The target is ribosomal RNA small subunit methyltransferase A from Alphaproteobacteria.

Target sequence: MNLNHLPSLRETIDQHGLMAKKSLGQNFLLNMDTVRKIARSAGNLNGITVIEVGPGPGGLTRALLEAGAEKIIAIEHDPRCVLALQDLIAEANGNLEVIQADALTISPQDLVQGPIKIVANLPYNVGTPLLIKWLHKLSNIQSMTLMFQKEVALRIVAKTRTADYGRLSVLCQYLTTVSKVFDLPPGAFSPPPKVTSSVVHLIPKSLSAENLSLTPHIERLTHAAFGQRRKMIRSSLSSVLTQEQILENNIPVTARAEELTLDQYSRLAKTIQKLFFEL

Starting minibinder sequence: DLEDRRLDAIRARNGIARKLSLAESEEEVRRIFSRYYDYFESRGNRYMADLFRGLLEEEYIARAREIASGGTREEREEGLARFFNEFVAAFNS

Predicted complex (target, then binder):
């Protein structure tokens, strides 16, 4: 789709008085080369509904339409941005729908029956809660291409025995294949954020129903272990597992939370699940 | 900690709905709730132990047994999960 006759993003902002609001955590993506790179990172869009969260003035939205998105459902809380997107909706000829809503109140998985890809420039204060919400229902999600502060992105992709490895690392990597695709320069945004941002790509794994059912146990284990990060797991997990149960999984009870791999957390989760089954 | 409580309730619900769906008497239901009470008590988990002590009241044993006595296996499991969630919501209020 060719959108070159539309006002530029800068012109759209000026025409609609779209000053970014700090209370809404807004940093608009105005560099078209950057948003096209993000759209390419989402992969093939044929036969897939794109759910865009926080389109703002529509930079990434335009890039997704240019990349061949046949249907975009955008969720936008700011009514100024909804109004500013009306010309793009008209030019998209039915390929773009905008829902004015708080993204925390919407389940993107329920908006369509077919496969979806989530693409989002997540507001600073809601990005992690949104990701966790979506991770609990991956059903028709093919991928998520999300922008975070680099600090958060590093936690998502962190490996064992690093300072960034934690609860978010384990949850994301158990349920999805994660990668940090590239950093976003501050100049890609208006206003520029204080810190570097990063694009993270998450592809849901094809886990069995049994392995998916381990997720609440894994979350309970990581909450306990990382809640007492400086203690050995024989102490931090004592309310959940005995030392003997940990040792039966070939896991040293002297390990700390950041030393346990995804496989080790999943093995402990299986032990807990078996205990509950045998009650 | 509210997150611990939420996760513990989800884990307990997932553990008991299948078992309750196979129960053939109120005595079997009582035994299932008692084993979960004992488990959480032994771990020092007062919140979950108190929750299961509440479920051991005659009213709730009878309601769980009633749900377990009808429908397909899937309908019984879904109904028992819903029953448990409703009890937890009331218990927390």
């Amino acid at each position: 789709m060719n959108l070159n006759h539309l006002p530029s993003l800068r012109e759209t902002i000026d025409q609609h008085g779209l000053m970014a609001k700090k209370s809404l955590g807004q940093n608009f993506l105005l560099n078209m080369d950057t948003v096209r790179k993000i759209a390419r990172s989402a992969g093939n869009l044929n036969g897939i509904t794109v759910i865009e969260v926080g389109p703002g003035p529509g930079g990434l939205t335009r890039a997704l339409l240019e990349a061949g998105a046949e249907k975009i459902i955008a969720i936008e809380h700011d009514p100024r941005c909804v109004l500013a997107l009306q010309d793009l909706i008209a030019e998209a000829n039915g390929n773009l729908e905008v829902i004015q809503a708080d993204a925390l109140t919407i389940s993107p998985q329920d908006l369509v029956q077919g496969p979806i890809k989530i693409v989002a420039n997540l507001p600073y204060n809601v990005g992690t809660p949104l990701l966790i919400k979506w991770l609990h229902k991956l059903s028709n999600i093919q991928s998520m291409t999300l922008m975070f502060q680099k600090e958060v992105a590093l936690r998502i992709v962190a490996k064992t025995r690093t300072a960034d490895y934690g609860r978010l690392s384990v949850l994301c990597q158990y349920l999805t294949t994660v990668s940090k695709v590239f950093d976003l320069p501050p100049g890609a945004f208006s206003p520029p954020p204080k810190v570097t941002s990063s694009v993270v790509h998450l592809i849901p794994k094809s886990l069995s129903a049994e392995n998916l059912s381990l997720t609440p146990h894994i979350e309970r284990l990581t909450h306990a272990a990382f809640g007492q990060r400086r203690k050995m797991i024989r102490s931090s997990l004592s309310s959940v597992l005995t030392q003997e149960q940990i040792l039966e999984n070939n896991i040293p009870v002297t390990a700390r939370a950041e030393e346990l791999t995804l496989d080790q957390y999943s093995r402990l989760a299986k032990t807990i699940q078996k205990l509950f089954f045998e009650l | 900690d509210l997150e611990d409580r939420r996760l513990d309730a989800i884990r307990a619900r997932n553990g008991i709905a299948r078992k309750l769906s196979l129960a053939e008497s109120e005595e079997e239901v009582r035994r299932i709730f008692s084993r979960y009470y004992d488990y959480f008590e032994s771990r020092g988990n007062r919140y979950m132990a108190d929750l299961f002590r509440g479920l051991l009241e005659e009213e709730y044993i009878a309601r769980a047994r009633e749900i377990a006595s009808g429908g397909t296996r899937e309908e019984r499991e879904e109904g028992l999960a819903r029953f448990f969630n409703e009890f937890v919501a009331a218990f927390n209020s």

All structures are predicted, and every binding outcome is computed from their interfaces rather than measured.

The first candidate carries Tyr36Glu in binder helix 2, where the tyrosine hydrogen-bonds to the backbone of target Phe276 and rests against Leu279. Predicted affinity falls sharply from that of the starting design. The binder can no longer be placed reliably, perhaps because a carboxylate is a poor substitute for a ring beside these hydrophobic residues.

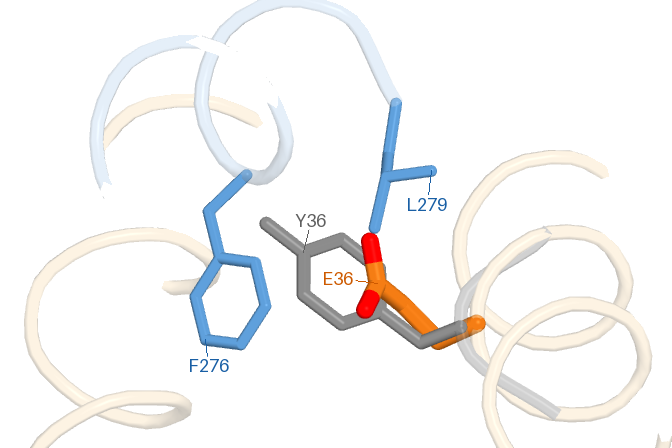
Tyr36Glu is overlaid on the starting pose, with the old side chain gray, the new one orange, and target Phe276 and Leu279 blue. Here and below, any dashes link polar atoms that lie close in one sampled model; the text counts only contacts that most of the models share.

Arg11Ser replaces a helix 1 arginine that touches target Pro216, His217, Arg220 and Phe276. Predicted affinity rises markedly, and this candidate becomes the running best. Ser11 hydrogen-bonds to His217, while binder Ala12 and Arg18 gain contact with target Phe276 and Phe277, respectively. Removing a positive charge next to Arg220 probably relieves repulsion.

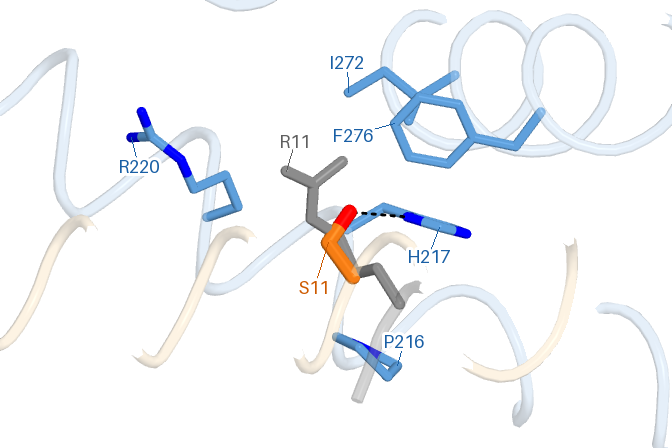
Arg11Ser is shown with target Pro216, His217, Arg220 and Phe276.

In helix 2, Arg35Thr changes a residue that lies against target Leu279 and hydrogen-bonds to its backbone. Predicted affinity falls far below that of the running best. Threonine keeps the packing but seems too short for the hydrogen bond, and binder Tyr39 and Arg43 also lose contacts.

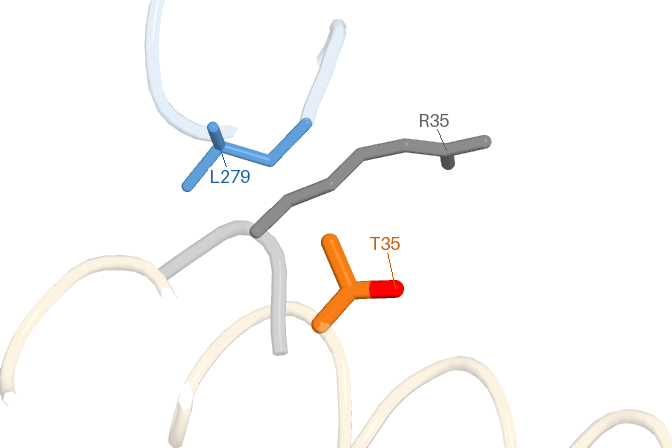
Arg35Thr appears beside target Leu279.

Ser21Gln+Ala90Glu alters positions in helices 1 and 5 that make no consistent contact with the target. Predicted affinity falls. Neither new residue engages the target, yet binder Leu22 loses contact with target Phe277, as does binder Tyr39 with target Gln245. The contacts do not reveal how either mutation would cause this.

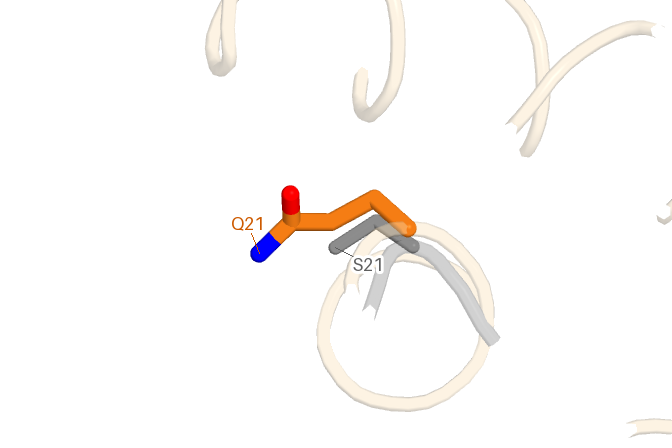
Ser21Gln is shown with no target residue near enough to draw.

Ser11Leu+Arg18Lys replaces the serine bonded to target His217 and the helix 1 arginine lying against target Phe277. The result is a large fall in predicted affinity. Leu11 reaches Pro216, His217, Arg220 and Phe276 of the target, and Lys18 still meets Phe277, but binder Ala12 and Leu22 lose their packing. Broader contact at position 11 is apparently no guarantee of improvement, although either mutation could be responsible.

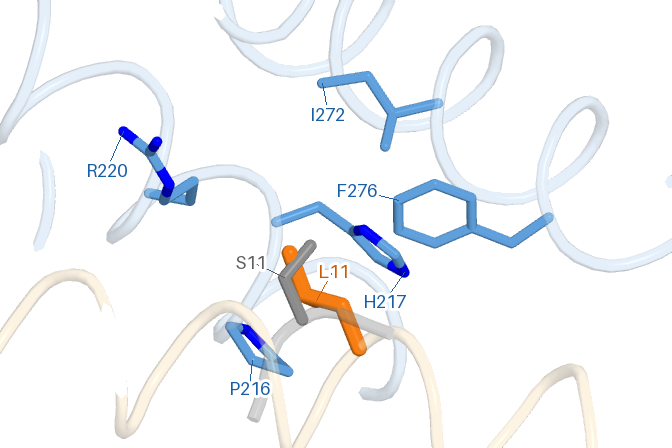
Ser11Leu is shown among target Pro216, His217, Arg220 and Phe276.

Glu3Gly+Leu22Ile changes widely separated sites on helix 1. Glu3 forms a salt bridge with target Arg167 and leans on His223, while Leu22 touches target Phe277. Predicted affinity falls with this pair. Gly3 only grazes His223 and Ile22 has no stable partner, so both the lost charge pair and the lost packing may contribute.

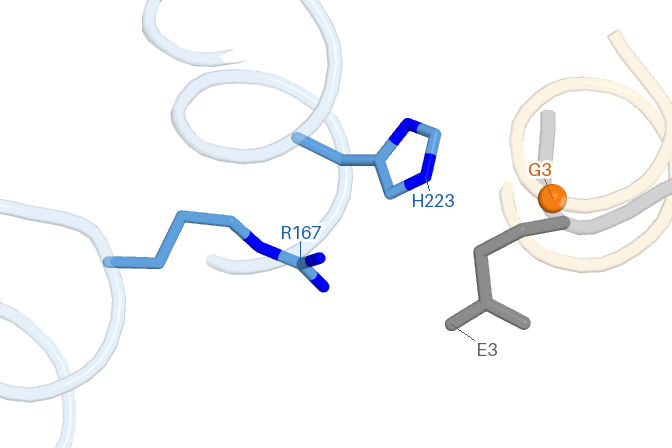
Glu3Gly appears with target Arg167 and His223.

Glu3Thr mutates only the glutamate that contacts target Arg167 and His223. Predicted affinity falls steeply. Threonine retains the His223 contact but cannot form the salt bridge, which suggests that the negative charge matters. Binder Leu22 also parts from target Phe277.

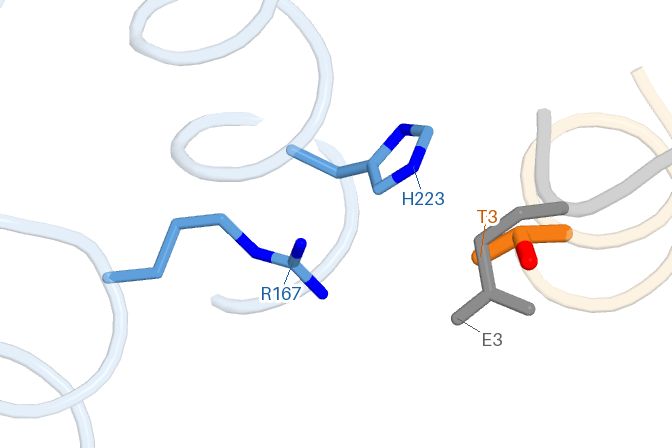
Glu3Thr is drawn beside target Arg167 and His223.

Asn14Asp introduces a charge at a helix 1 position with no persistent target contact. Predicted affinity is essentially unchanged, and the mutation is not kept. Asp14 brushes target Phe277, and binder Asp4 loses its salt bridge to target Arg220 without apparent net cost. Position 14 appears peripheral.

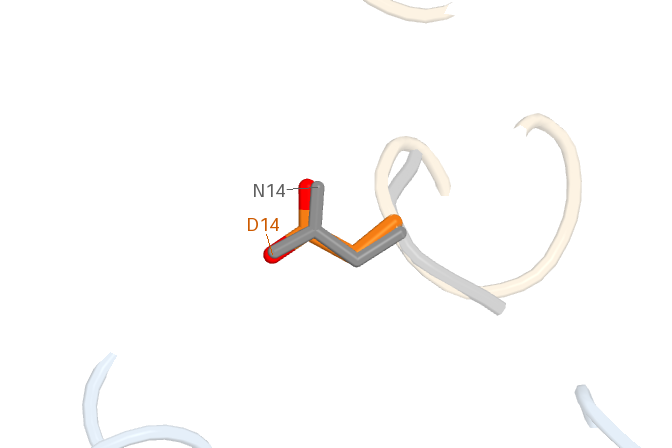
Asn14Asp is shown with no target residue in drawing range.

In Leu22Val+Asn45His, the original leucine touches target Phe277, and the asparagine, in a binder loop, sits against target Ser239 and hydrogen-bonds to its backbone. Predicted affinity falls substantially. Neither replacement holds a target contact, and binder Arg43 also loses Ser239. Valine may be too short and histidine poorly shaped for the hydrogen bond, but their effects cannot be separated.

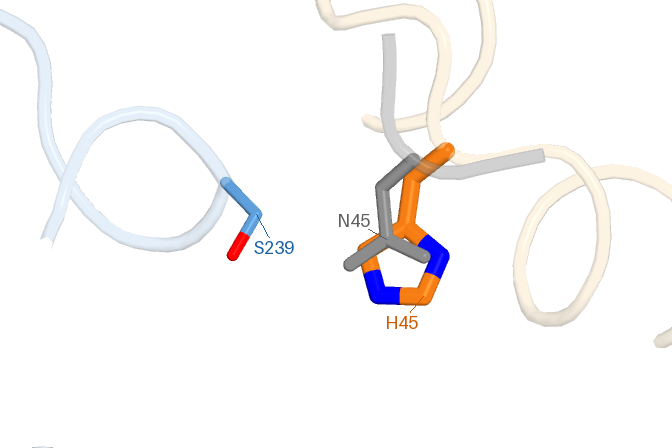
Asn45His appears next to target Ser239.

Arg18Glu+Ser21Gln reverses the charge of a residue resting on target Phe277 and lengthens one with no regular partner. A large fall in predicted affinity follows. Glu18 still touches Phe277 and Gln21 stays unengaged, but binder Lys19 loses its hydrogen bond to target Leu279, and binder Leu22 leaves Phe277. An acid may be unwelcome near the target's negatively charged C-terminus, although Ser21Gln could also contribute.

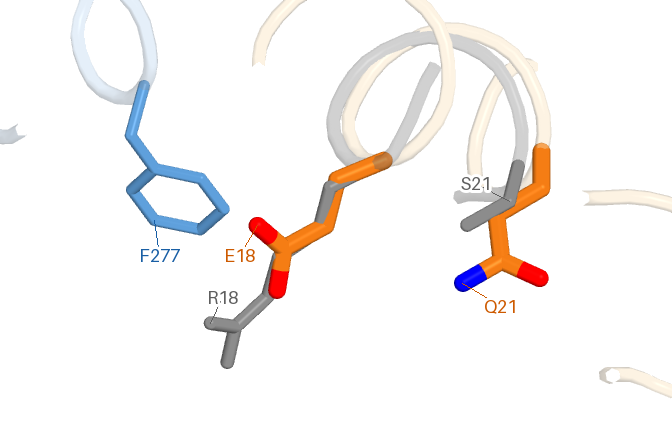
Arg18Glu+Ser21Gln is shown with target Phe277.

Asp8Trp+Ser11Tyr places aromatic rings on helix 1, where Asp8 forms a salt bridge with target Arg220 and Ser11 bonds to target His217. Predicted affinity falls heavily. The modelled complex has no dependable arrangement, so new contacts cannot be assigned. Crowding and loss of the charge pair are both plausible causes.

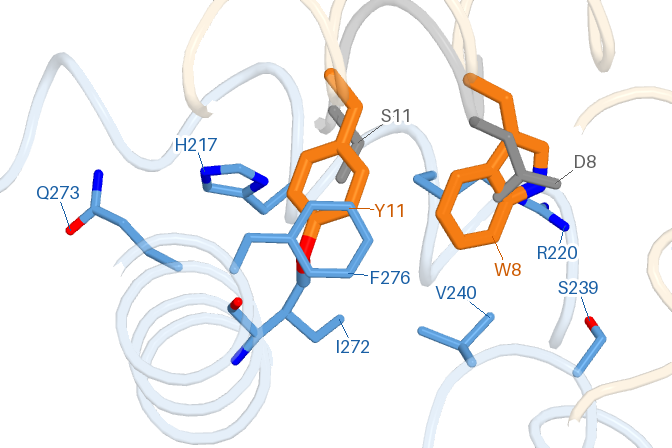
Asp8Trp+Ser11Tyr is drawn with target residues including His217, Arg220 and Phe276.

Ser11Met+Gly15Ala replaces the serine bonded to target His217 and, one helical turn away, a glycine that just reaches target Phe276. Predicted affinity rises, and both mutations enter the running best. Met11 lies against target Pro216, His217, Arg220 and Phe276, Ala15 settles onto Phe276, and binder Leu7 gains Pro216. Flexible, uncharged methionine may fill this site without arginine's repulsion, while alanine may add packing and stabilize the helix. Neither can be credited alone.

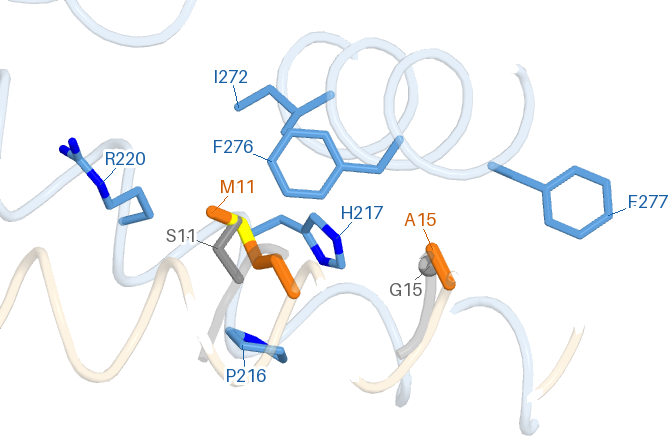
Ser11Met+Gly15Ala appears with target Pro216, His217, Arg220, Phe276 and Phe277.

Met11Thr shortens the side chain spanning target Pro216, His217, Arg220 and Phe276. Against the new running best, predicted affinity falls sharply. Thr11 keeps these contacts except for Arg220, and binder Leu7 loses Pro216. Because Ala15 is retained, methionine itself matters in this design, probably through its reach and unbranched shape.

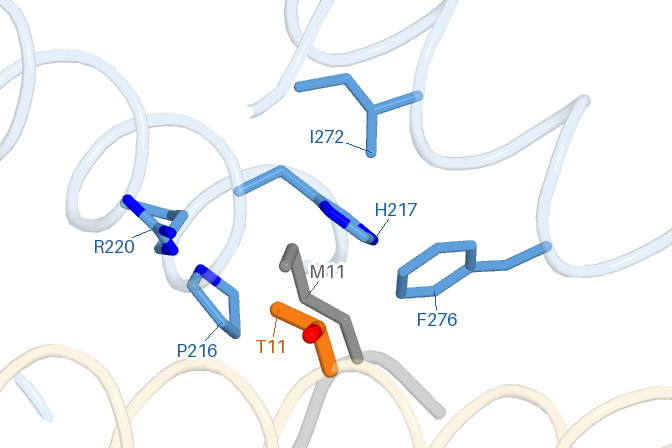
Met11Thr is shown among target Pro216, His217, Arg220 and Phe276.

Ala15Asp+Phe40Trp changes residues on helices 1 and 2 that both touch target Phe276. Predicted affinity falls by a wide margin. Both replacements still contact Phe276, but its backbone now hydrogen-bonds to binder Lys19 instead of Tyr36, and binder Tyr39 loses target Leu275. A charge against the ring, the bulkier tryptophan, or both may disturb the fit.

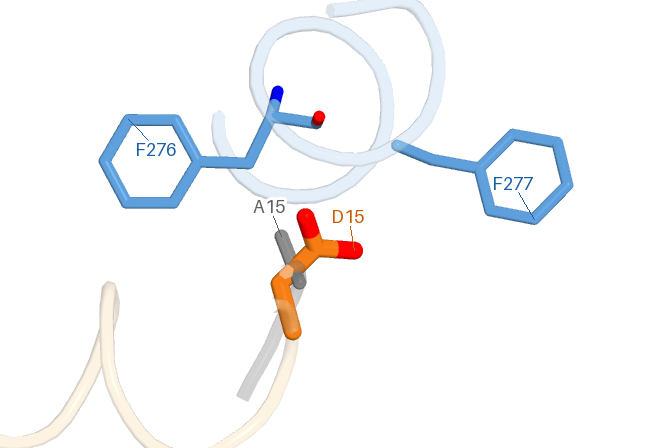
Ala15Asp is drawn beside target Phe276 and Phe277.

The best design overall carries Arg11Met+Gly15Ala relative to the start, and its predicted affinity is far higher, with a confidently modelled interface.

Final sequence: DLEDRRLDAIMARNAIARKLSLAESEEEVRRIFSRYYDYFESRGNRYMADLFRGLLEEEYIARAREIASGGTREEREEGLARFFNEFVAAFNS

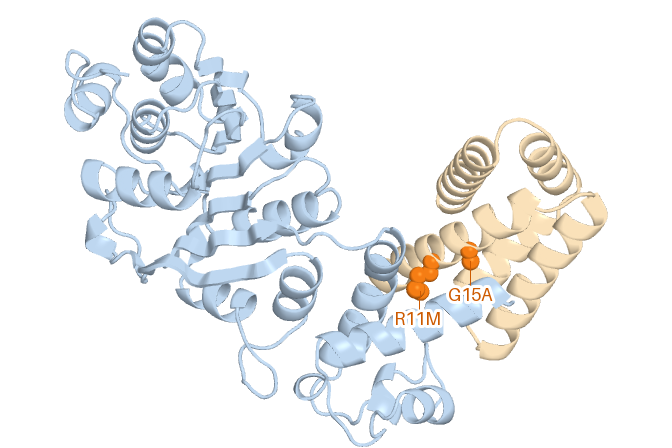
The final complex shows the target in pale blue and the binder in pale orange, with the Met11 and Ala15 side chains as orange spheres.

The predictions favor a binder that pairs acids with the target's arginines and covers its hydrophobic C-terminal residues. On helix 1, this means Glu3 facing target Arg167, Asp4 and Asp8 facing Arg220, and nonpolar Leu7 and Ile10 against Pro216. Binder position 11 does best as methionine, alongside a small, nonpolar Ala15, although serine also far outperforms arginine there. Binder Arg18 and Lys19 meet target Phe277, while Arg35 and the aromatic Tyr36, Tyr39 and Phe40 of helix 2 together cover target Leu275, Phe276 and Leu279.

The predictions disfavor arginine or threonine at binder position 11, threonine at 3 or 35, and glutamate at 36. With less certainty, because they appear only in paired mutations, they also argue against leucine or tyrosine at 11, tryptophan at 8 or 40, acids at 15 or 18, and beta-branched residues at 22.